The target is a disulfide bond formation protein from Bacillales.

Target sequence: MRAKWLWMTAVGSLLITVLTAWGWAAASSQDSKIVYVFSDSCGYCQTFRPTLETVLQEYPQTSVERLDIREERDLKEALRLGAEATPTIFVVRDGTVMDKLEGDVAEAVLRSFFQKKS

Starting nanobody, numbered sequentially along the chain: QVQLVETGGGLVQPGGSLRLSCTASGFPIEDGSSNWVRQAPGKGLEWLSSISDRSGSILYADSVKGRFTISRDNAKNTLYLQMNSLQPDDTAVYFCAKGVPTPFGYERLYWGQGTQVTVSS

The two are predicted to dock like this:
């Protein structure tokens, strides 16, 4: 009986602490999602890939959705977001496009874009 | 002014063949990626084939591999899709889609109006 009570209070305290920490993390991470629209048939996309992968290593908590326009579901979603070019990166919050970046930009430009849109 | 115009659609019997054409104006057909996409009634867009802009590599969706052939004629500024062994489930509107390279490090996507292909007995 005392061991169950200690577990219940310990679980309760952990849940409160986790919920508050998760509340802060969830609010921050739910404010934006990165959507990357590309095609392997696009030379600019192939040039951009190492740049994107390098910068994304610096943002391991960022949710990234990759849309290959050669896949039916991905093409549908890319067009719904208003993609007009490849490569394109969208910042999406609650299903709404907040900003976009088009082209095989330099690492510094991409980092600046991610920092502004955290 | 960039335009893409598809032609060559129509009614064909199962097992038949059609060749679709996509004539570009305002840019060279060999620039950027070249794609064929279709939309069957009540369904989403399905990518079928592409020619890569740099390597000229050709890719096909599994659903059409061995039956469809993409090609282009740079002198006529035209992209082609040769469709053989057509079946009723190939019935769709067929679109060409072009990535047109810009100096800003991206391809801008342009779409034709589409051409109807109907395969029925």
């Amino acid at each position: 009986m005392r061991a169950k009570w200690l577990w219940m209070t310990a679980v309760g305290s952990l849940l409160i602490t986790v919920l508050t920490a998760w509340g802060w993390a969830a609010a921050s991470s739910q404010d934006s999602k990165i959507v990357y629209v590309f095609s392997d048939s696009c030379g600019y996309c192939q040039t951009f890939r190492p740049t994107l992968e390098t910068v994304l290593q610096e943002y391991p908590q960022t949710s990234v959705e990759r849309l290959d326009i050669r896949e039916e579901r991905d093409l549908k979603e890319a067009l719904r977001l208003g993609a007009e070019a490849t490569p394109t990166i969208f910042v999406v919050r609650d299903g709404t496009v907040m900003d976009k970046l088009e082209g095989d930009v330099a690492e510094a430009v991409l980092r600046s874009f991610f920092q502004k849109k955290s | 002014q960039v335009q893409l115009v598809e032609t060559g659609g129509g009614l064909v019997q199962p097992g038949g063949s059609l060749r679709l054409s996509c004539t570009a104006s305002g840019f060279p057909i060999e620039d950027g990626s070249s794609n064929w996409v279709r939309q069957a009634p009540g369904k989403g867009l399905e990518w079928l084939s592409s020619i890569s802009d740099r390597s000229g590599s050709i890719l096909y969706a599994d659903s059409v591999k061995g039956r469809f052939t993409i090609s282009r004629d740079n002198a006529k500024n035209t992209l082609y899709l040769q469709m053989n062994s057509l079946q009723p489930d190939d019935t769709a509107v067929y679109f060409c889609a072009k990535g047109v390279p810009t100096p800003f490090g991206y391809e801008r996507l342009y779409w034709g109006q589409g051409t109807q292909v109907t395969v029925s007995s």

All structures and binding effects here are computed estimates, and it would take experiments to confirm them.

Q: The first mutant is p.Arg54Lys + p.Glu107His + p.Leu109Ile. The binder's Arg54 touches target Gly43 and hydrogen-bonds to Thr47. In its CDR3 loop, Glu107 lies against target Cys42 and Tyr44, and Leu109 against target Ile69, Glu84 and Ala85, while their backbones pair with Thr86 and Glu84. Which is predicted to bind more tightly, the mutant or the starting baseline?

A: The baseline, by a wide margin. The mutant has no reliable placement on the target. Three contact residues change together, so none can be singled out.

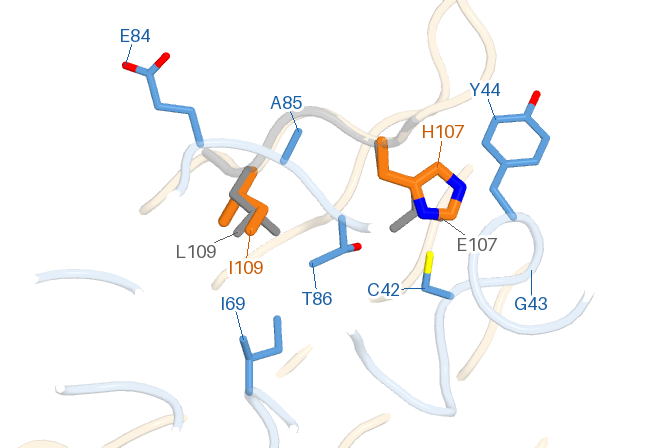
Edits p.Glu107His + p.Leu109Ile near target Cys42, Glu84 and Thr86, with old side chains gray, new ones orange and target residues blue. These views use one predicted model apiece and draw its polar contacts as dashes; the text counts only contacts that most of the models share.

Q: The binder's Ser57, in CDR2, has no lasting contact with the target. Does p.Ser57Ile reduce predicted affinity?

A: No, it leaves it about as is, and the baseline stays. Isoleucine finds no steady partner either, which probably explains why a larger, oilier side chain matters so little.

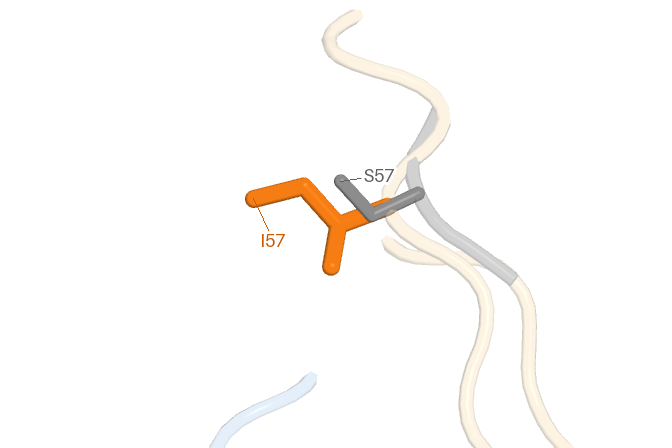
The p.Ser57Ile site, with no target residue close enough to draw.

Q: Thr102, in CDR3, hydrogen-bonds through its backbone to target Tyr44. Does p.Thr102Phe reduce modelled binding?

A: Yes, it does. Phe102 makes no steady contact, and binder Leu109 loses touch with target Ala85. Since the lost hydrogen bond comes from the backbone, the bulky ring may be changing how the loop sits.

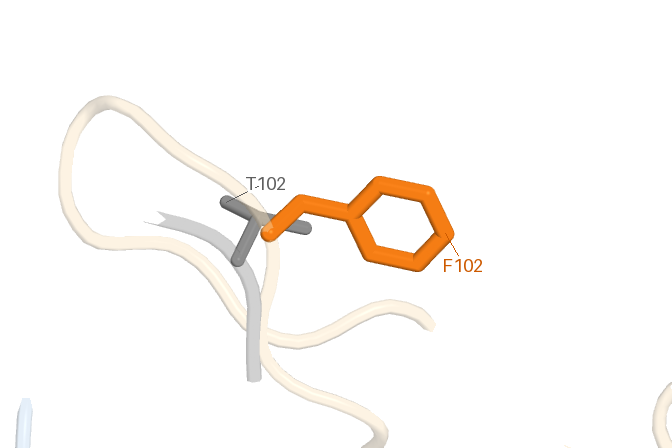
The p.Thr102Phe site, with no target residue within drawing range.

Q: Arg108, in CDR3, forms a salt bridge with target Glu84. Does p.Arg108Tyr leave predicted affinity intact?

A: Yes, it is about level, and the edit is not kept. Tyrosine rests against target Glu84 and Ala85, while binder Leu109 stops packing there and binder Glu107 leaves target Tyr44. The ring's contacts may roughly repay these losses and the missing charge pair.

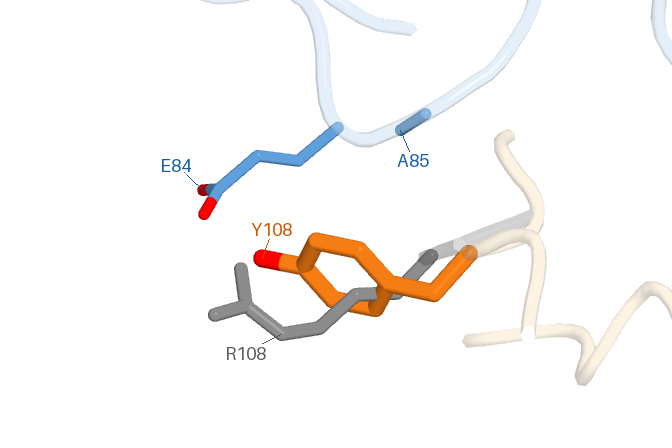
Edit p.Arg108Tyr beside target Glu84 and Ala85.

Q: Gly105, in CDR3, pairs backbone to backbone with target Asp104. Compare p.Gly105Arg with the baseline: which is expected to bind more tightly?

A: The mutant, which becomes the baseline. Arg105 keeps the pairing, adds a salt bridge to Asp104 and another hydrogen bond to its backbone, and leans on both Asp104 and target Tyr44. A long, positive side chain beside an acid plausibly outweighs the Tyr44 contacts that binder Thr102 and Glu107 give up.

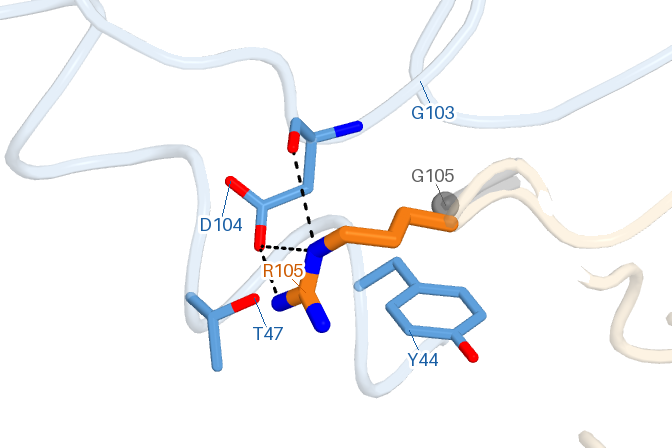
Edit p.Gly105Arg with target Tyr44, Thr47, Gly103 and Asp104.

Q: Next along the binder, Tyr106 lies against target Ala85, Glu102 and Gly103. Does p.Tyr106Ala reduce computed affinity?

A: No, it is much the same, so the baseline stands. Alanine only grazes the target around Ala85 and Gly103. Binder Asp53 gains a hydrogen bond to target Gly43, while binder Leu109 loses target Ala85. The ring seems dispensable despite its contacts.

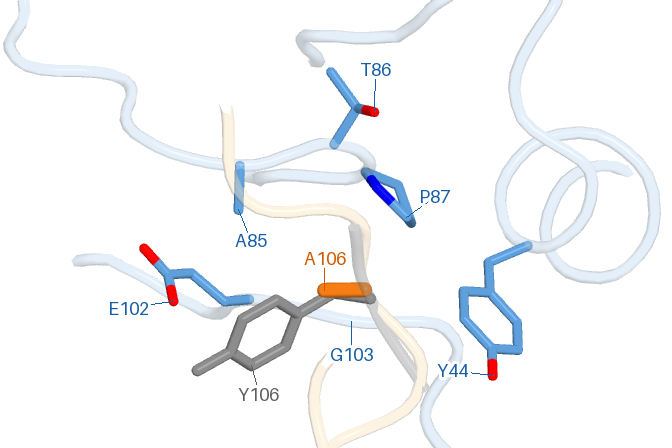
Edit p.Tyr106Ala among target Ala85, Pro87, Glu102 and Gly103.

Q: Ser52, in CDR2, touches target Ser41, and binder Arg105 holds its salt bridge to target Asp104. Does p.Ser52Thr + p.Arg105Ser reduce predicted binding?

A: Yes, sharply. Thr52 still touches Ser41. Ser105 keeps the backbone pairing and contact with target Tyr44 and Asp104, but lacks the salt bridge and extra hydrogen bond. That loss is a likely cause, though the threonine could share the blame.

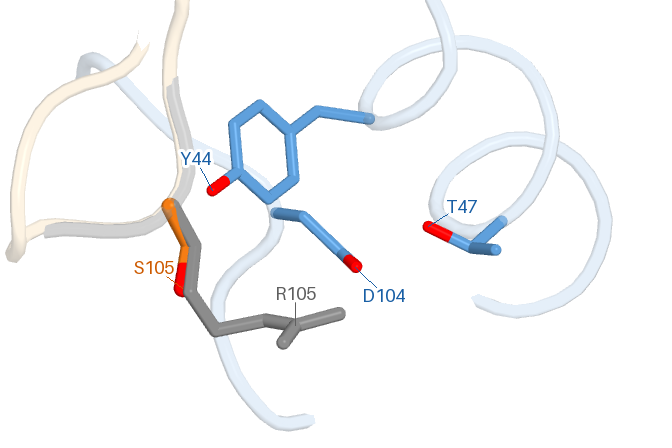
Edit p.Arg105Ser with target Tyr44, Thr47 and Asp104.

Q: Binder Ser52 meets target Ser41, while binder Leu109 sits against target Ile69, Glu84 and Ala85. Does p.Ser52Arg + p.Leu109Ile leave modelled affinity intact?

A: Yes, it holds, but neither edit is carried forward. Arg52 reaches target Gln46 and hydrogen-bonds to the Asp40 backbone, whereas Ile109 loses Ile69. Among other shifts, binder Asp53 stops pairing with target Ser41. Gains and losses appear to cancel.

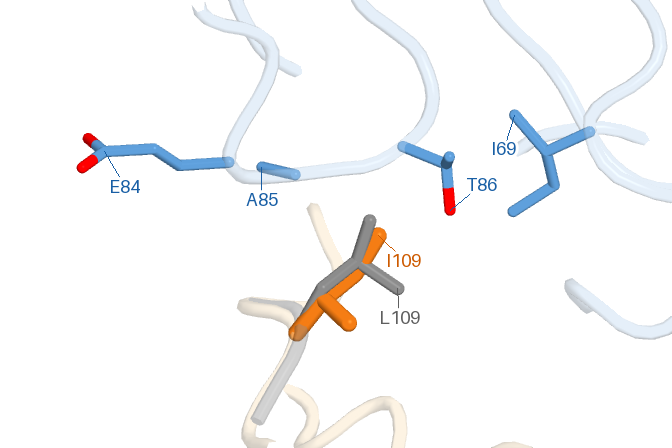
Edit p.Leu109Ile near target Ile69, Glu84, Ala85 and Thr86.

Q: Binder Thr102 now only brushes target Tyr44, while binder Arg105 engages target Tyr44 and Asp104. Between p.Thr102Tyr + p.Arg105Leu and the baseline, which has the tighter predicted binding?

A: The baseline, by far. No dependable bound arrangement emerges for the mutant. Leucine cannot form a salt bridge, and a ring at 102 has already proved unfavorable, so either edit could contribute.

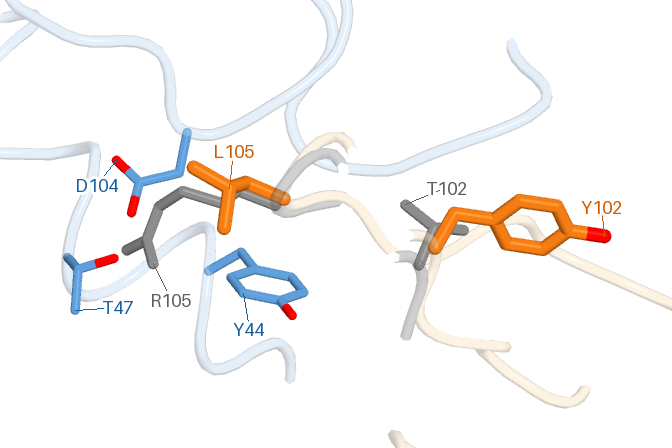
Edits p.Thr102Tyr + p.Arg105Leu with target Tyr44, Thr47 and Asp104.

Q: In CDR2, Ser50 and the Asp53 backbone hydrogen-bond to target Ser41, and Asp53 also touches target Gly43. Binder Arg108 pairs its charge with target Glu84. Does p.Ser50Thr + p.Asp53His + p.Arg108Tyr reduce expected affinity?

A: Yes, greatly, and the mutant cannot be placed with confidence. Because p.Arg108Tyr alone is tolerated in the starting design, crowding near Ser41 is a reasonable suspicion, but there are no contacts to confirm it.

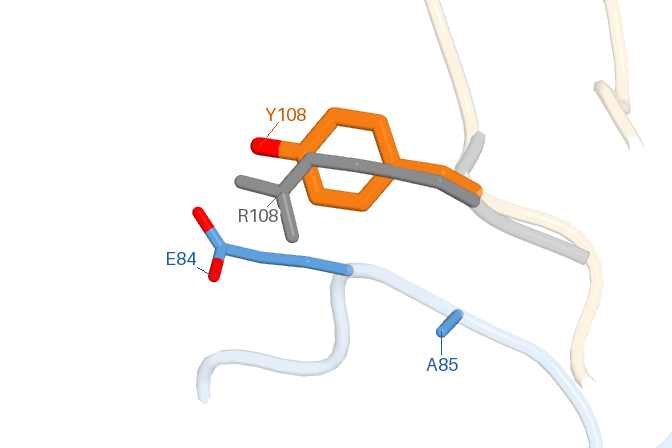
Edit p.Arg108Tyr alongside target Glu84 and Ala85.

Q: On the binder, Ser57 has no steady partner, Phe104 skims target Gly103, and Tyr106 covers target Ala85, Glu102 and Gly103. Does p.Ser57Ile + p.Phe104Tyr + p.Tyr106Ala reduce computed binding?

A: No, it increases it, and all three edits enter the baseline. The contacts do not explain why: Ile57 remains unengaged, Tyr104 and Ala106 touch only lightly, and binder Asp53 and Leu109 each lose an interaction. The other two edits are neutral in their earlier solo tests, which hints at Tyr104, with its hydroxyl, near target Glu102. The combination may also matter.

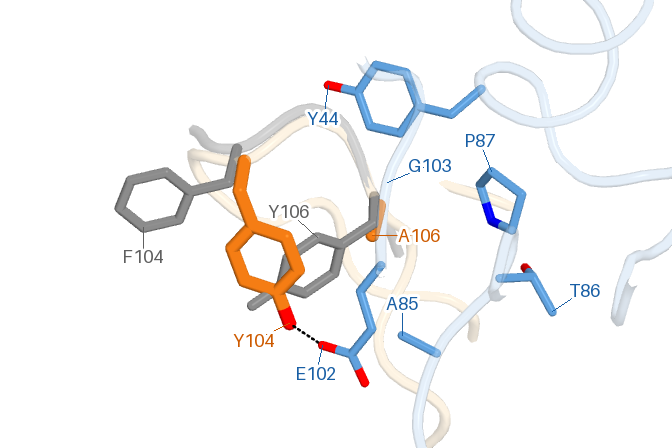
Edits p.Phe104Tyr + p.Tyr106Ala near target Ala85, Glu102 and Gly103.

Q: Binder Glu107 rests on target Cys42 and pairs with the backbone of target Thr86. Does p.Glu107Asp leave predicted affinity intact?

A: No, it drops. Aspartate keeps the charge and backbone bond but loses Cys42, and binder Ser33 slips off target Ser41. Being one carbon shorter, the side chain probably lacks the necessary reach.

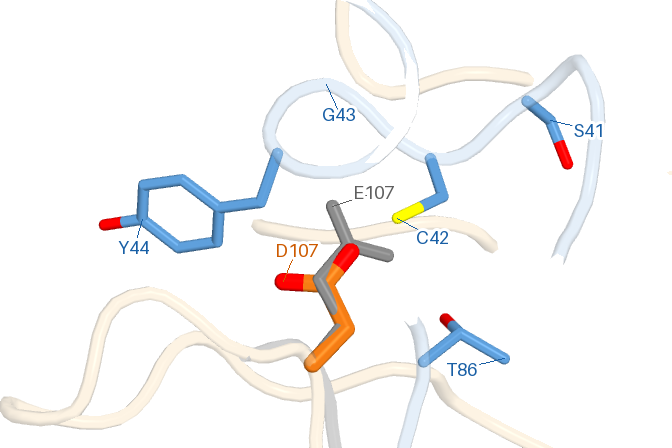
Edit p.Glu107Asp with target Ser41, Cys42, Tyr44 and Thr86.

Q: In CDR3, Val100 has no consistent target contact and Pro101 only grazes target Tyr44. Compare p.Val100Ile + p.Pro101Ser with the baseline: which is modelled to bind more tightly?

A: The mutant, and it becomes the baseline. Ser101 sits against Tyr44 and hydrogen-bonds to it, while Ile100 finds no partner. The framework's bond to target Glu72 moves from binder Gly44 to Leu45, and binder Leu109 loses its backbone pairing with target Glu84. Replacing rigid proline with a hydrogen-bonding residue is a plausible explanation, although Ile100 could help shape the loop.

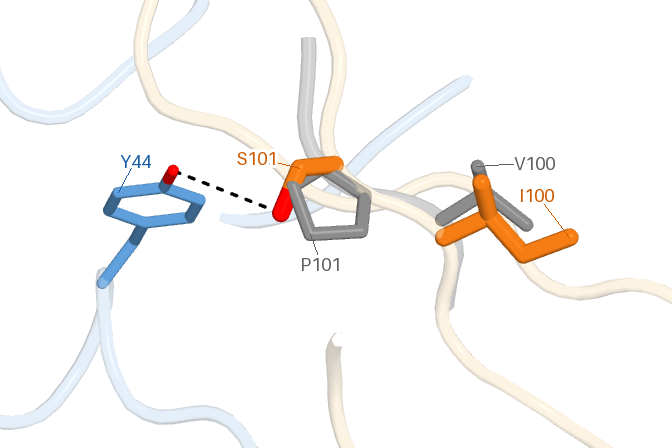
Edits p.Val100Ile + p.Pro101Ser beside target Tyr44.

Q: Ser33, in CDR1, sits against target Ser41. In CDR2, Arg54 lightly touches target Gly43, Gln46 and Thr47, and binder Ile57 brushes Gln46. Does p.Ser33Thr + p.Arg54Gln + p.Ile57Leu reduce predicted affinity?

A: Yes, severely. Thr33 gains a hydrogen bond to the Ser41 backbone, but Gln54 and Leu57 hold nothing steadily. Elsewhere, binder Ser101 loses its bond to target Tyr44, and binder Leu59 leaves target Asp40. Some earlier contacts return, suggesting a broader shift in fit that one new bond cannot pay for.

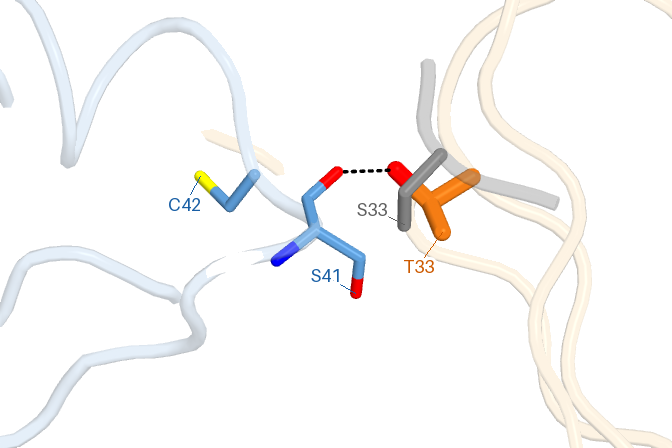
Edit p.Ser33Thr next to target Ser41 and Cys42.

Q: In the current baseline, binder Tyr104 lies on target Glu102 and hydrogen-bonds to it. Binder Ala106 skims target Tyr44, Ala85, Thr86, Pro87 and Gly103. Does p.Tyr104Gly + p.Ala106Phe reduce expected binding?

A: Yes, by a lot. Phe106 settles against target Ala85, Glu102 and Gly103, and binder Leu109 regains contacts, but the hydrogen bonds from binder positions 104 and 101 disappear. Glycine may loosen the loop, or the new ring may displace it; this mutant cannot separate the two.

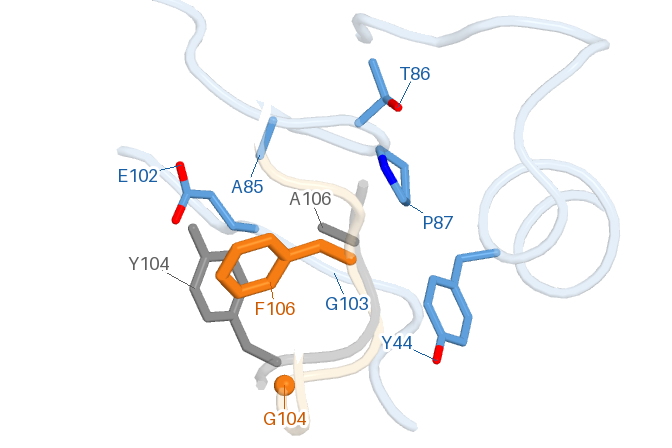
Edits p.Tyr104Gly + p.Ala106Phe among target Tyr44, Ala85, Glu102 and Gly103.

Q: Binder Ser33 tucks its small side chain against target Ser41. Does p.Ser33Lys leave computed affinity intact?

A: No, it falls steeply. Lysine makes only glancing contact with Ser41. Binder Trp47 and Leu59 lose target Arg70 and Asp40, and binder Ser101 loses its bond to target Tyr44, though binder Leu109 recovers target Glu84. The long, charged chain probably fits poorly here and nudges the nanobody aside.

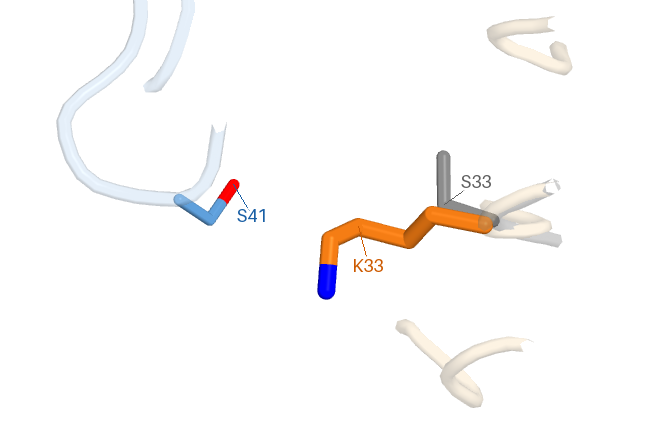
Edit p.Ser33Lys near target Ser41, with the old binder laid onto the new pose.

Q: Binder Ala106 sits in light contact with target Tyr44, Gly103 and the Ala85 to Pro87 stretch. Which is predicted to bind more tightly, p.Ala106Ile or the baseline?

A: The baseline, and the gap is large. The mutant yields no trustworthy bound structure. Size alone is an unlikely reason, since earlier baselines accommodate tyrosine here. Isoleucine branches right beside the backbone, which may not suit this loop.

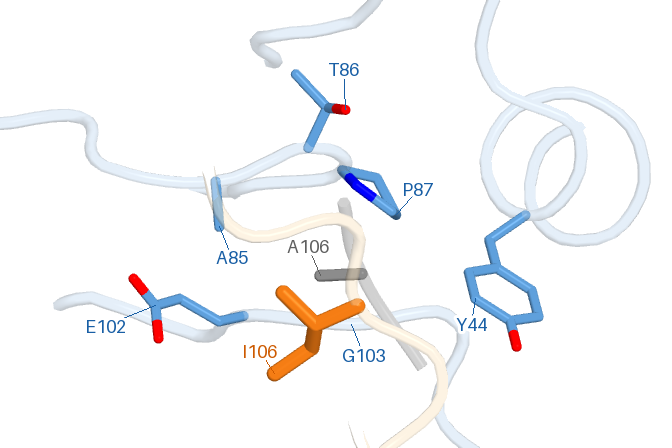
Edit p.Ala106Ile with target Tyr44, Ala85, Thr86 and Pro87.

Q: Binder Glu107 still touches target Cys42 while its backbone bonds to target Thr86. Does p.Glu107Leu reduce modelled affinity?

A: Yes, it does. Leucine keeps both interactions and adds target Tyr44, and CDR2 gains hydrogen bonds to target Gly43. However, binder Ser33, Leu45 and Leu59 lose their links to target Ser41, Glu72 and Asp40. These mixed changes give no clear explanation, but alongside the aspartate result they suggest that both length and polarity matter.

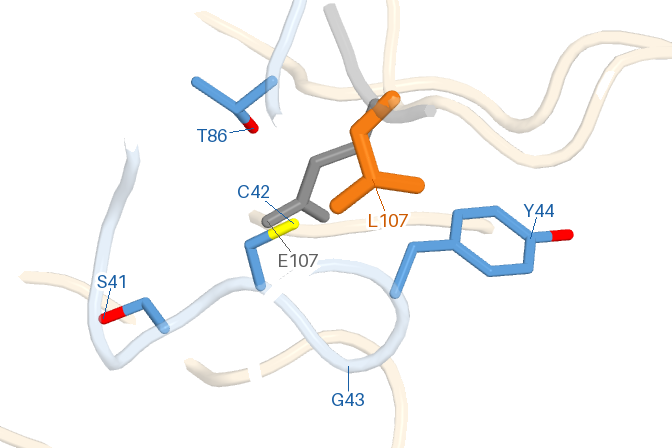
Edit p.Glu107Leu beside target Ser41, Cys42, Tyr44 and Thr86.

The best design overall carries p.Ser57Ile + p.Val100Ile + p.Pro101Ser + p.Phe104Tyr + p.Gly105Arg + p.Tyr106Ala. It is predicted to bind far better than the start, with a confidently modelled interface.

Final sequence: QVQLVETGGGLVQPGGSLRLSCTASGFPIEDGSSNWVRQAPGKGLEWLSSISDRSGIILYADSVKGRFTISRDNAKNTLYLQMNSLQPDDTAVYFCAKGISTPYRAERLYWGQGTQVTVSS

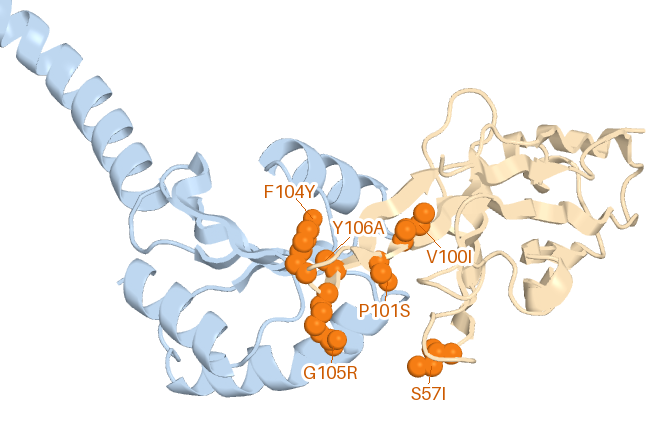
The whole final complex, with the target pale blue, the binder pale orange and side chains that differ from the start as orange spheres.

The predictions favor a CDR3 that combines backbone pairing with well-matched polar side chains. The clearest preference is arginine at binder position 105, facing target Asp104. Glutamate at 107, against target Cys42 and Thr86, does better than aspartate or leucine. Tyrosine at 104 and serine at 101 supply hydrogen bonds to target Glu102 and Tyr44, though neither is tested alone, and alanine is enough at 106.

Around that loop, the models favor keeping the binder's small serines at 33 and 50 beside target Ser41. Binder Leu45, Trp47, Leu59 and Arg108 add support at target Glu72, Arg70, Asp40 and Glu84, respectively. The predictions argue against lysine at 33, an aromatic ring at 102 and isoleucine at 106, and, on the less direct evidence of combined edits, against giving up the binder's Arg105 or Tyr104 or enlarging its residues at 50 and 53.